# Varying a nanobody against a Xanthomonadaceae thioredoxin domain

The starting design was a 123-residue nanobody directed at a thioredoxin domain-containing protein from Xanthomonadaceae. Every structure and binding effect described here was computed rather than measured.

Target sequence: MRGRWLAVIATAAAAGVLAGQWAGGHFAAPPSPDLAGMAPGGAVEGQRLPDDMTLSLRDGRPLRLAELRGRPLLINVWASWCAPCIEEMPELAAFSAEQGETGVRVIGLALDTPEAVEAFLARVPVPYPIAIEPPGPADSSVALGNARGLLPYTVLIDADGRLHKRKLGPFAPGEIAGWAHRAN

Starting nanobody: EVQLVESGGGVVQPGGSLRLSCAASGFTGIVMAMYWYRQAAGIERELIASINRAGDTYYVDSVKGRFTISRDNSENTMYLQMNSLRAEDTGLYYCTAFILIIFRDGIVLQRYWGQGTLVTVSS

Computed backbone of the complex, before any changes:
């Protein structure tokens, strides 16, 4: 075994020279974000979300979205470093607090790290559940129709689990209630 | 058009060091958050480190204490200093950034990907 380590080191030095020649041409195209294994655009308006679509809550518990049917569901996609996301959060918190047990259910989906989200929420708590997921080409927001990876991004899902509306960018003050009202 | 260009990849022996760079260009706006992802053969792309505009950093456990992420906001460039490299660090390293884009109707952050730079740690 010890002799094989010395031979591996010598082989690594030779491989270093060969890879150095390859490095001159190592601009091989990496997979683009739109090659992430999700259909471009994800869910479209009117489409029922997959029955098995699941988010991971802050405590690690899974949240299956199909189990939330029976009430409209607003999912706000955000990050702790996203200035326009943070600017709209007081409006989302106020909206959530006004909904009660029969109104629109609000959930935040943080495309962020657990450490950053916990540090942020310690300073700026919200009254609605937060799920956490690292951003990626096939993250849950892409499945919700956020193929471009925009933040903030908000969807309204009806009581039957169908994607009803999408909002790209932040809500204006006072806009959420009218936007989220099903009878509008 | 927005471009993210990674550089600094190469071949190194175990225990060695590399410094990766990611330069963002081709936009008017602010780079708010930047990320390094790693993709080993046969594995999905995984987050390894991040840095926001304020300089707050995050690392996955497997790289803590060995890798250091930093950024130069004046040049829109992020760096990953990788020390004490191991065979399992071999992979294609991607830069990702969320860049603030001003639309007529508002302000959003849009995600962009680089093309990747190859790191090989031969044991």
């Amino acid at each position: 075994m010890r002799g094989r380590w010395l031979a591996v080191i010598a082989t690594a030095a030779a491989a270093g020279v060969l890879a150095g020649q390859w490095a001159g041409g190592h601009f091989a195209a990496p997979p683009s974000p739109d090659l992430a294994g999700m259909a471009p655009g994800g869910a479209v308006e009117g489409q029922r979300l997959p029955d098995d679509m699941t988010l991971s809550l802050r405590d690690g518990r899974p949240l299956r979205l199909a189990e939330l049917r029976g009430r409209p569901l607003l999912i706000n996609v955000w990050a702790s470093w996203c200035a326009p996301c943070i600017e709209e959060m007081p409006e989302l918190a106020a909206f959530s607090a006004e909904q009660g047990e029969t109104g629109v259910r609000v959930i935040g989906l943080a495309l962020d790290t657990p450490e950053a989200v916990e540090a942020f929420l310690a300073r700026v708590p919200v009254p609605y559940p937060i799920a956490i997921e690292p951003p990626g080409p096939a993250d849950s927001s892409v499945a919700l129709g956020n193929a471009r990876g925009l933040l903030p991004y908000t969807v309204l899902i009806d009581a039957d689990g169908r994607l009803h509306k999408r909002k790209l960018g932040p809500f204006a003050p006072g806009e959420i209630a009218g936007w989220a009202h099903r009878a509008n | 058009e927005v471009q993210l260009v990674e550089s600094g990849g190469g071949v190194v022996q175990p225990g060695g060091s590399l410094r990766l760079s990611c330069a963002a260009s081709g936009f008017t706006g602010i780079v708010m958050a930047m990320y390094w992802y790693r993709q080993a053969a046969g594995i999905e792309r995984e987050l390894i480190a991040s840095i926001n505009r304020a300089g707050d950093t995050y690392y996955v456990d497997s790289v803590k204490g060995r890798f250091t992420i930093s950024r130069d906001n004046s040049e829109n460039t992020m760096y990953l200093q990788m020390n004490s490299l191991r065979a399992e660090d071999t992979g294609l390293y991607y830069c990702t950034a969320f860049i603030l884009i001003i639309f007529r109707d508002g302000i959003v952050l849009q995600r962009y990907w680089g093309q990747g730079t190859l790191v090989t740690v031969s044991s």

Numbering is sequential along each chain, and residues belong to the nanobody unless marked as the target's.

The starting design surrounded target Trp81 with Met32, Ala33 and Tyr35 of CDR1, Asn52 of CDR2, and Phe98 and Leu109 of CDR3. The backbones of Leu109 and Arg111 hydrogen-bonded to those of target Leu151 and Gly149, respectively. In the framework, Tyr37 hydrogen-bonded to the backbone of target Pro135, and Trp113 lay against target Pro33, Gly136 and Pro137.

Each mutant was built from and compared with the working design, meaning the best one so far.

## p.Tyr58Gln

Tyr58 in CDR2 rested against target Thr113. The p.Tyr58Gln mutant was predicted to bind worse and was set aside. It gave no reliable pose, but flexible glutamine may have been a poor substitute for a flat ring.

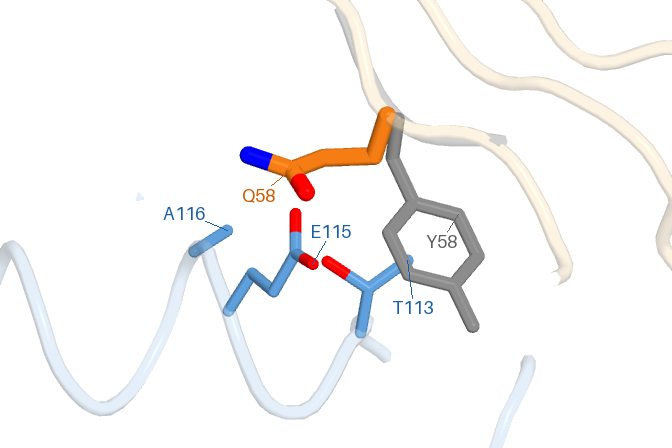
The p.Tyr58Gln mutation on the earlier pose, with the old side chain gray, the new one orange, and target Thr113, Glu115 and Ala116 blue. In every panel, a dashed line is a polar contact in that particular model; some don't hold up in repeat predictions, and the text doesn't count them.

## p.Ala33Met/p.Asn52Met

Ala33 and Asn52 both touched target Trp81. With methionine at each position, the mutant was modelled as a far weaker binder and was dropped. It could not be placed with confidence. Longer side chains may have crowded the tryptophan, although neither mutation was tested alone.

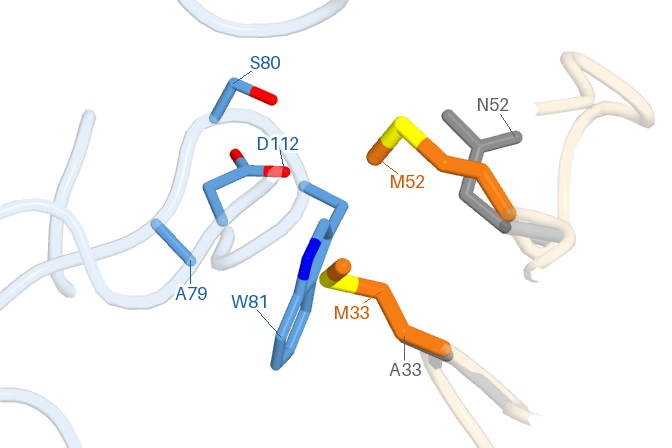
The p.Ala33Met/p.Asn52Met pair on the earlier pose, near target Ser80, Trp81 and Asp112.

## p.Tyr35Arg

Tyr35 hydrogen-bonded to target Trp81 and packed against target Trp81 and Pro135. The predicted effect of p.Tyr35Arg was much weaker binding, so tyrosine stayed. No dependable pose emerged, but a positive charge was plausibly costly between these largely nonpolar rings.

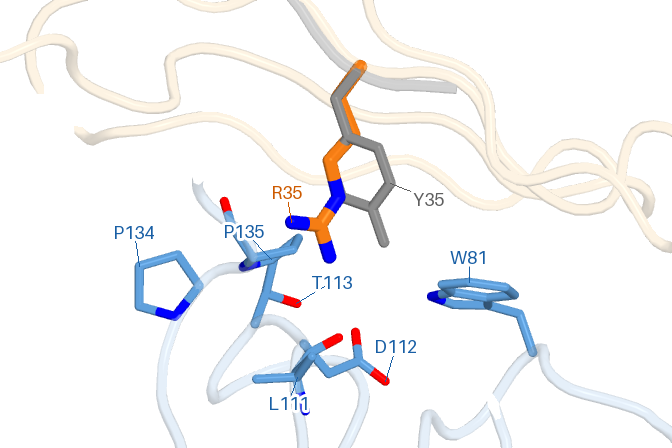
The p.Tyr35Arg mutation on the earlier pose, among target Trp81, Asp112 and Pro135.

## p.Leu109Phe/p.Arg111Glu

In CDR3, Leu109 sat against target Trp81, Cys82 and Pro84, while Arg111 formed a salt bridge with target Asp139 and a hydrogen bond to the target Gly136 backbone. When p.Leu109Phe/p.Arg111Glu was evaluated, it was predicted to bind far more loosely and was discarded. Its pose was uncertain, though glutamate would be expected to repel the aspartate that arginine had attracted.

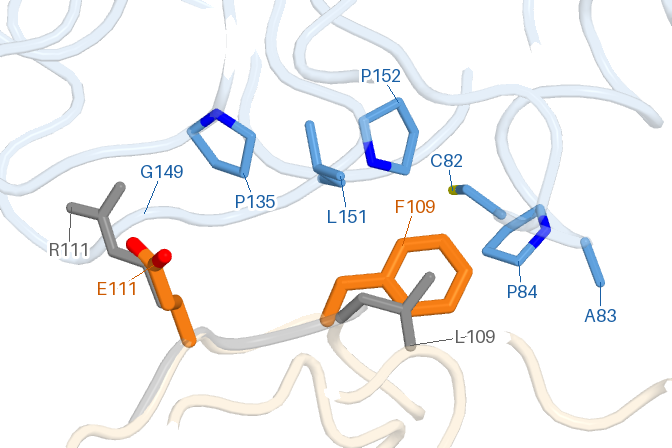
The p.Leu109Phe/p.Arg111Glu pair on the earlier pose, beside target Cys82, Pro84 and Gly149.

## p.Leu109Phe

This mutant changed only Leu109, the contact with target Trp81, Cys82 and Pro84. Applied alone, p.Leu109Phe yielded a tighter predicted binder, which became the working design.

Phe109 kept those contacts and the backbone bond to target Leu151, and a shift in pose brought Phe103 against target Leu168. The broader ring probably covered the nonpolar patch more fully. This result also pointed to p.Arg111Glu as the cause of the preceding loss.

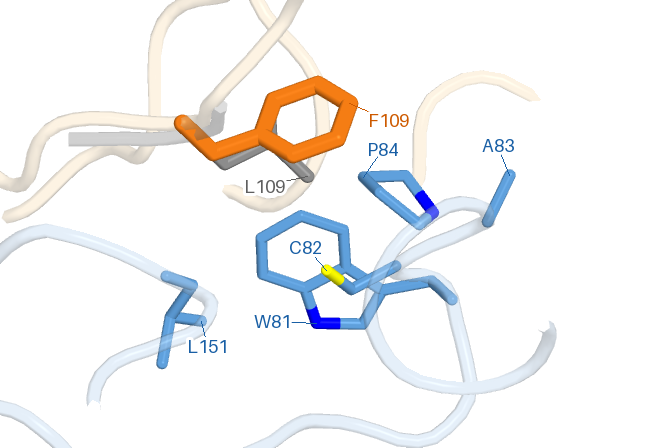
The p.Leu109Phe mutation on the new pose, with target Trp81, Cys82, Pro84 and Leu151.

## p.Phe109Asn/p.Arg111Ala

Phe109 now covered the patch around target Cys82, and Arg111 still paired with target Asp139. The p.Phe109Asn/p.Arg111Ala change hurt predicted binding badly and was not kept. No convincing pose was found. Removing a hydrophobic contact and a charge pair together probably explained the loss, with the share of each unknown.

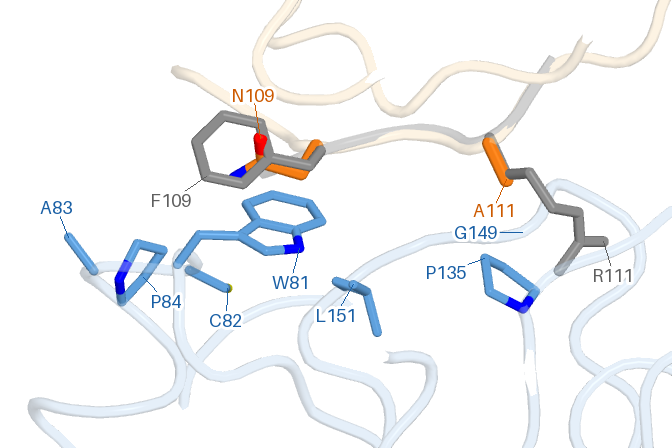
The p.Phe109Asn/p.Arg111Ala pair on the earlier pose, near target Trp81, Pro84 and Gly149.

## p.Asn52Thr/p.Phe103Leu

In the working design, Asn52 no longer made a steady contact, while Phe103 in CDR3 leaned on target Leu150 and Leu168. The p.Asn52Thr/p.Phe103Leu mutant was predicted to bind better, and both mutations were carried forward. The pose moved, Thr52 found no consistent partner, and Leu103 only grazed target Leu168. These contacts did not explain the gain.

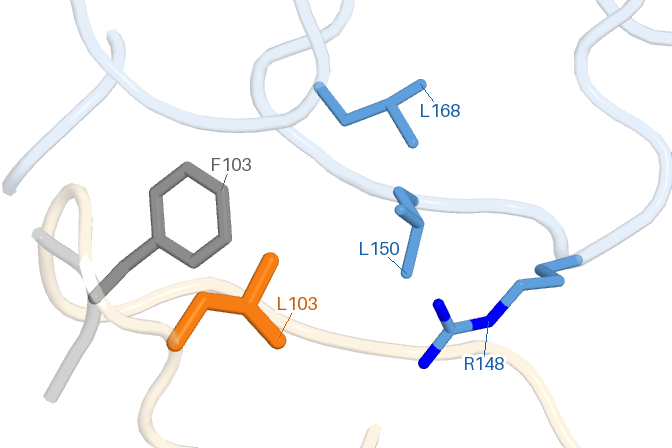
The p.Phe103Leu mutation beside target Arg148, Leu150 and Leu168.

## p.Met32Gly/p.Asp105Gly

Met32 lay against target Trp81, and Asp105 in CDR3 formed a salt bridge with target Lys167. With glycine at both positions, the mutant was modelled as a far stronger binder and became the working design.

Gly32 scarcely reached target Trp81, and Gly105 had no stable contact. As the pose shifted, Val108 met target Gly169 and Arg111 gained a backbone bond with target Arg148, while Leu47 left target Pro134. Glycine's small size and flexibility may have let the loops settle better, but neither mutation could be credited separately.

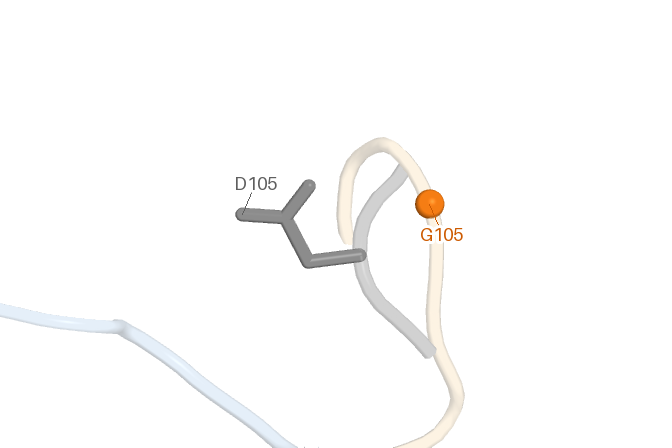
The p.Asp105Gly mutation on the new pose, with no target residue near enough to draw.

## p.Gly32Glu/p.Tyr35Arg

Gly32 brushed target Trp81, and Tyr35 now packed only against target Pro135. The expected effect of p.Gly32Glu/p.Tyr35Arg was much weaker binding, and the pair was dropped. In an altered pose, Glu32 met target Trp81 and Arg35 met target Pro135, while Thr52 lost a contact it had acquired with target Trp81. Charges probably suited this surface poorly, consistent with p.Tyr35Arg alone.

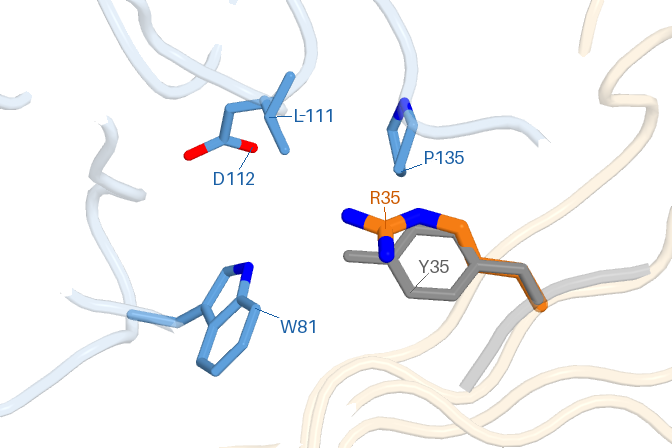
The p.Tyr35Arg mutation on the new pose, near target Trp81, Leu111, Asp112 and Pro135.

## p.Tyr35Leu

Next, Tyr35, still resting on target Pro135, became leucine. The resulting mutant was predicted to bind about as tightly as the working design, which stayed unchanged. Leu35 preserved the proline contact in a shifted pose, suggesting that uncharged packing mattered more here than tyrosine's ring or hydroxyl.

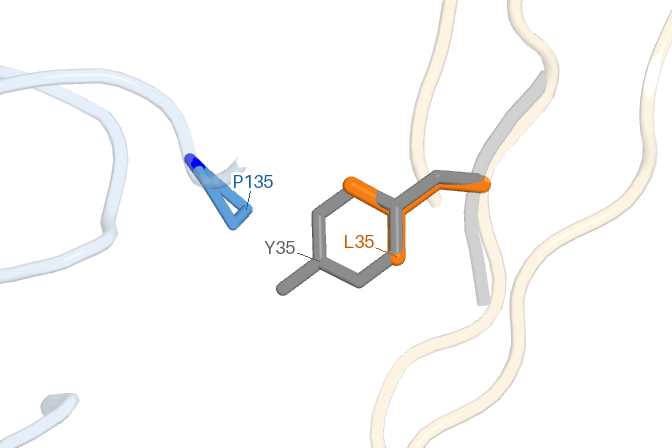
The p.Tyr35Leu mutation on the new pose, beside target Pro135.

## p.Thr52Asn/p.Phe109Gly

Thr52 and Phe109 both touched target Trp81, and Phe109 also covered target Cys82 and Pro84. Applying p.Thr52Asn/p.Phe109Gly yielded a far looser predicted binder, which was discarded. Its placement was unreliable. Because earlier working designs had accommodated Asn52, loss of the ring was the likelier cause, though it was not isolated.

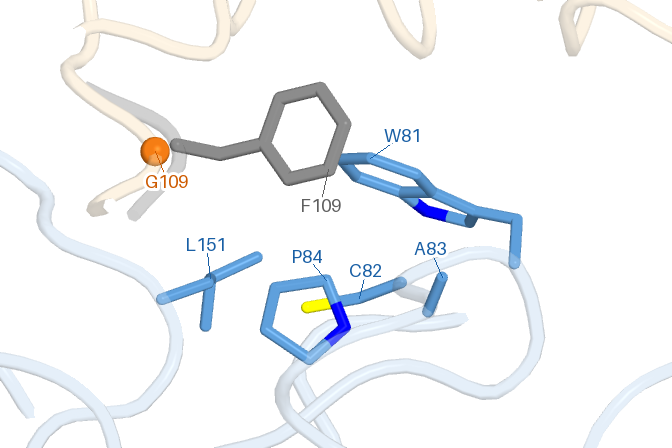
The p.Phe109Gly mutation on the earlier pose, with target Trp81, Cys82 and Pro84.

## p.Ile101Asp/p.Gln110Asp

In CDR3, Ile101 grazed target Arg148, while Gln110 hydrogen-bonded to that arginine and packed against it and target Leu150. The p.Ile101Asp/p.Gln110Asp change greatly hurt predicted binding and was rejected.

Asp110 formed a salt bridge with target Arg148 and still touched target Leu150, but Asp101 had no steady partner. In the shifted pose, Ile107 met target Pro170 and Arg111 lost its backbone bond to target Gly149. The new charge pair apparently could not repay that loss and the cost of drawing carboxylates away from water.

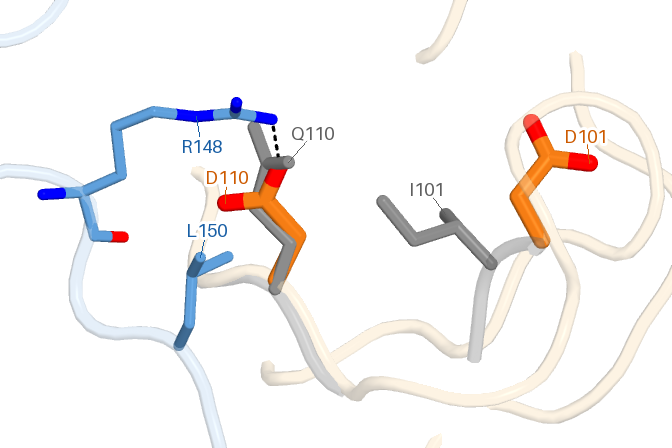
The p.Ile101Asp/p.Gln110Asp pair on the new pose, near target Arg148 and Leu150.

## p.Ile107Ser

Ile107 in CDR3 made only glancing contact with target Pro84 and Pro170. The p.Ile107Ser mutant was predicted to bind about as well, and isoleucine was retained. Although the pose moved, serine skimmed the same prolines, so this side chain probably contributed little.

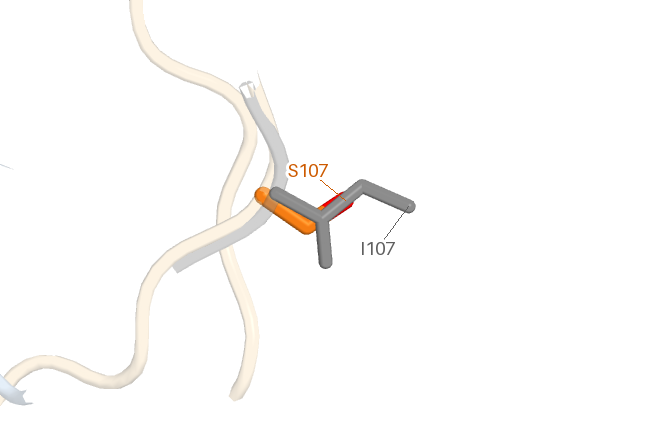
The p.Ile107Ser mutation, with no target residue close enough to show.

## p.Gly32Ala/p.Arg111Asn

Gly32 lightly touched target Trp81. Arg111 bonded to target Gly136 and Asp139 and paired its backbone with target Arg148 and Gly149. The p.Gly32Ala/p.Arg111Asn mutant was modelled as a far weaker binder and was dropped.

Asn111 retained only the backbone bond to target Gly149. The changed pose let Ala32 pack against target Trp81, Tyr35 hydrogen-bond to it, and Leu47 reach target Pro134. These additions seemingly could not replace arginine's polar network.

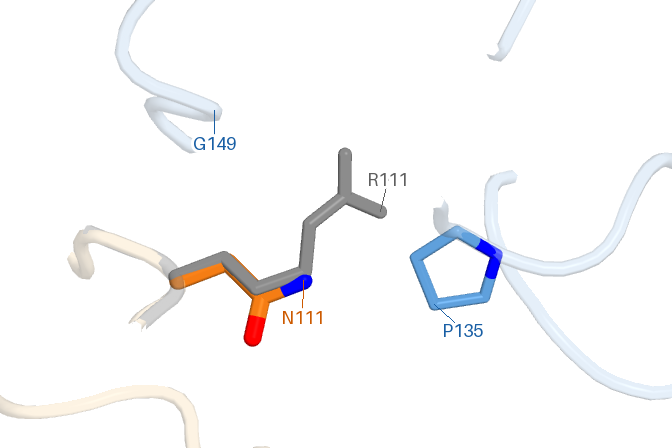
The p.Arg111Asn mutation on the new pose, with target Pro135 and Gly149.

## p.Gly32Ala/p.Arg111Ser

Gly32, at the edge of target Trp81, again became alanine, while Arg111, the partner of target Asp139, became serine. The computed effect was much weaker binding, so neither mutation was kept. Neither new residue held a steady contact, and the shifted pose separated Thr52 from target Trp81 and Val108 from target Gly169. Losing arginine was the probable cause, although p.Gly32Ala was never tested alone.

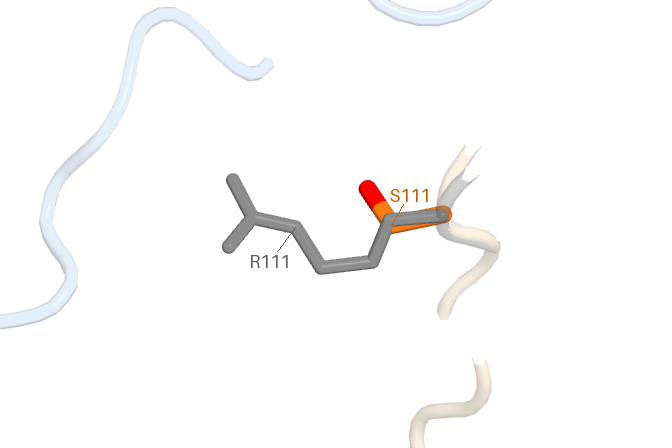
The p.Arg111Ser mutation on the new pose, with no target residue within drawing range.

## p.Tyr58His/p.Phe98Met

Tyr58 rested on target Thr113, and Phe98 on target Trp81, Pro135 and Leu151. When p.Tyr58His/p.Phe98Met was evaluated, it was predicted to bind more tightly and became the working design.

His58 kept the threonine contact, and Met98 touched target Trp81 and Leu151. The pose adjusted, bringing framework Leu47 against target Pro135. Histidine may have preserved the flat face that glutamine lacked, while flexible methionine may have eased packing. Their separate contributions remained unknown.

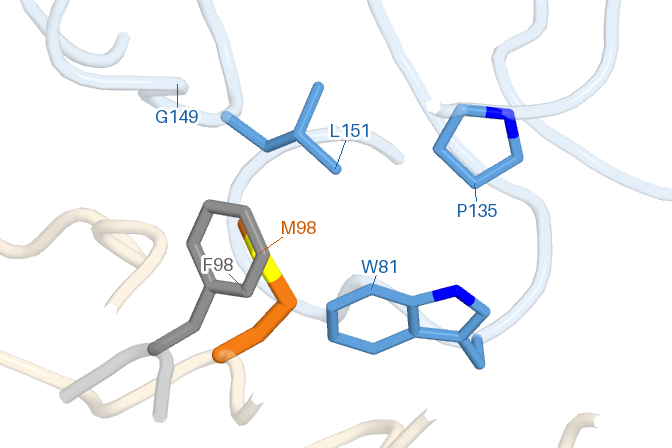
The p.Phe98Met mutation among target Trp81, Pro135, Gly149 and Leu151.

## p.Val108Leu

Val108 in CDR3 sat against target Gly169. Applying p.Val108Leu yielded a binder predicted to be about equivalent to the working design, so valine stayed. Leu108 kept that contact and also reached target Leu150 in a shifted pose, showing that an added contact need not improve the prediction.

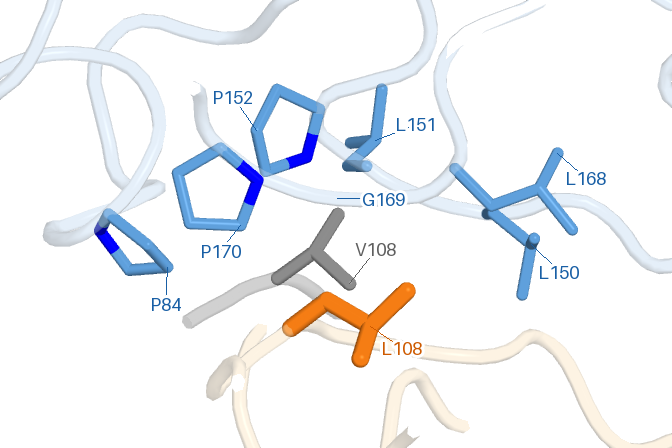
The p.Val108Leu mutation near target Leu150, Gly169 and Pro170.

## p.Gly105Ala/p.Arg111Tyr

Gly105 skimmed target Lys167, Leu168 and Pro170, while Arg111 bonded to target Gly136, Asp139, Arg148 and Gly149. The p.Gly105Ala/p.Arg111Tyr change severely hurt predicted binding and was discarded. No trustworthy pose resulted. Tyrosine's inability to supply the salt bridge was a plausible reason, though alanine may also have constrained the loop.

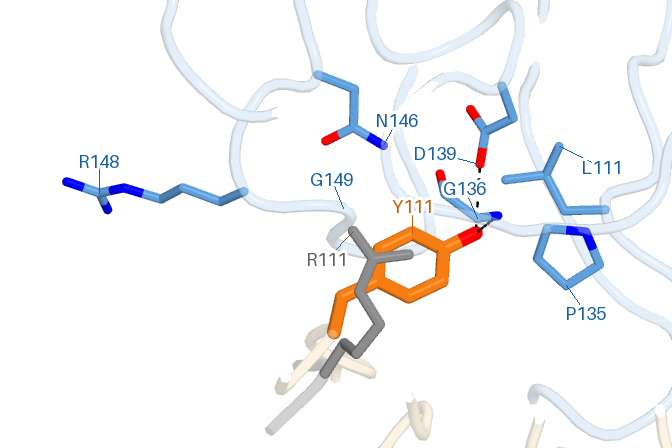
The p.Arg111Tyr mutation among target Gly136, Asp139, Arg148 and Gly149.

## The final design and what the target favored

The best design carried p.Met32Gly/p.Asn52Thr/p.Tyr58His/p.Phe98Met/p.Phe103Leu/p.Asp105Gly/p.Leu109Phe. It was predicted to bind far better than the start, and its interface was modelled with confidence.

Final nanobody: EVQLVESGGGVVQPGGSLRLSCAASGFTGIVGAMYWYRQAAGIERELIASITRAGDTHYVDSVKGRFTISRDNSENTMYLQMNSLRAEDTGLYYCTAMILIILRGGIVFQRYWGQGTLVTVSS

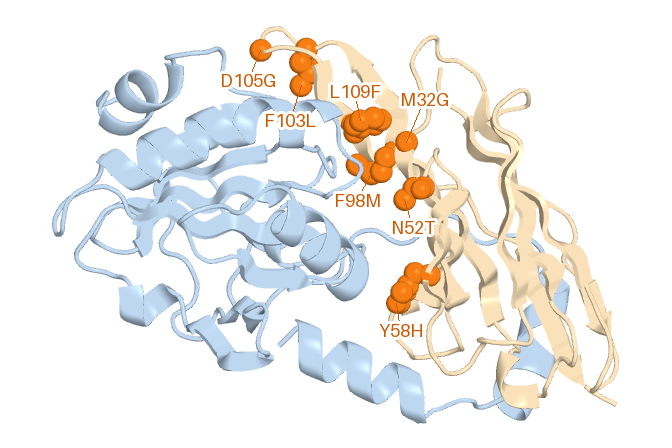
The whole final complex, with the target pale blue, the nanobody pale orange, and side chains that differ from the start as orange spheres.

The predictions favored an interface built around CDR3 positions 109 to 111, with backbone hydrogen bonds to target Arg148, Gly149 and Leu151. Position 109 called for a large hydrophobic side chain over target Trp81, Cys82 and Pro84, with phenylalanine preferred to leucine. Gln110 offered a neutral hydrogen-bonding partner to target Arg148. Arg111 supplied length and positive charge toward target Asp139, and every mutant lacking it fared far worse, although each carried a second mutation.

Around target Trp81 and Pro135, the predictions favored uncharged packing: compact Ala33 and Thr52, tyrosine or leucine at position 35, and Met98, supported by framework Tyr37 and Leu47. Framework Arg45 and Trp113 covered target Pro137, and a ring at position 58 appeared to suit target Thr113. Glycines at positions 32 and 105 were favored as a pair, while positions 107 and 108 tolerated the substitutions tried.

The predictions argued against replacing Arg111, making position 109 small or polar, or putting arginine at position 35. They also disfavored paired methionines at positions 33 and 52 and paired aspartates at positions 101 and 110, even though the latter created a salt bridge.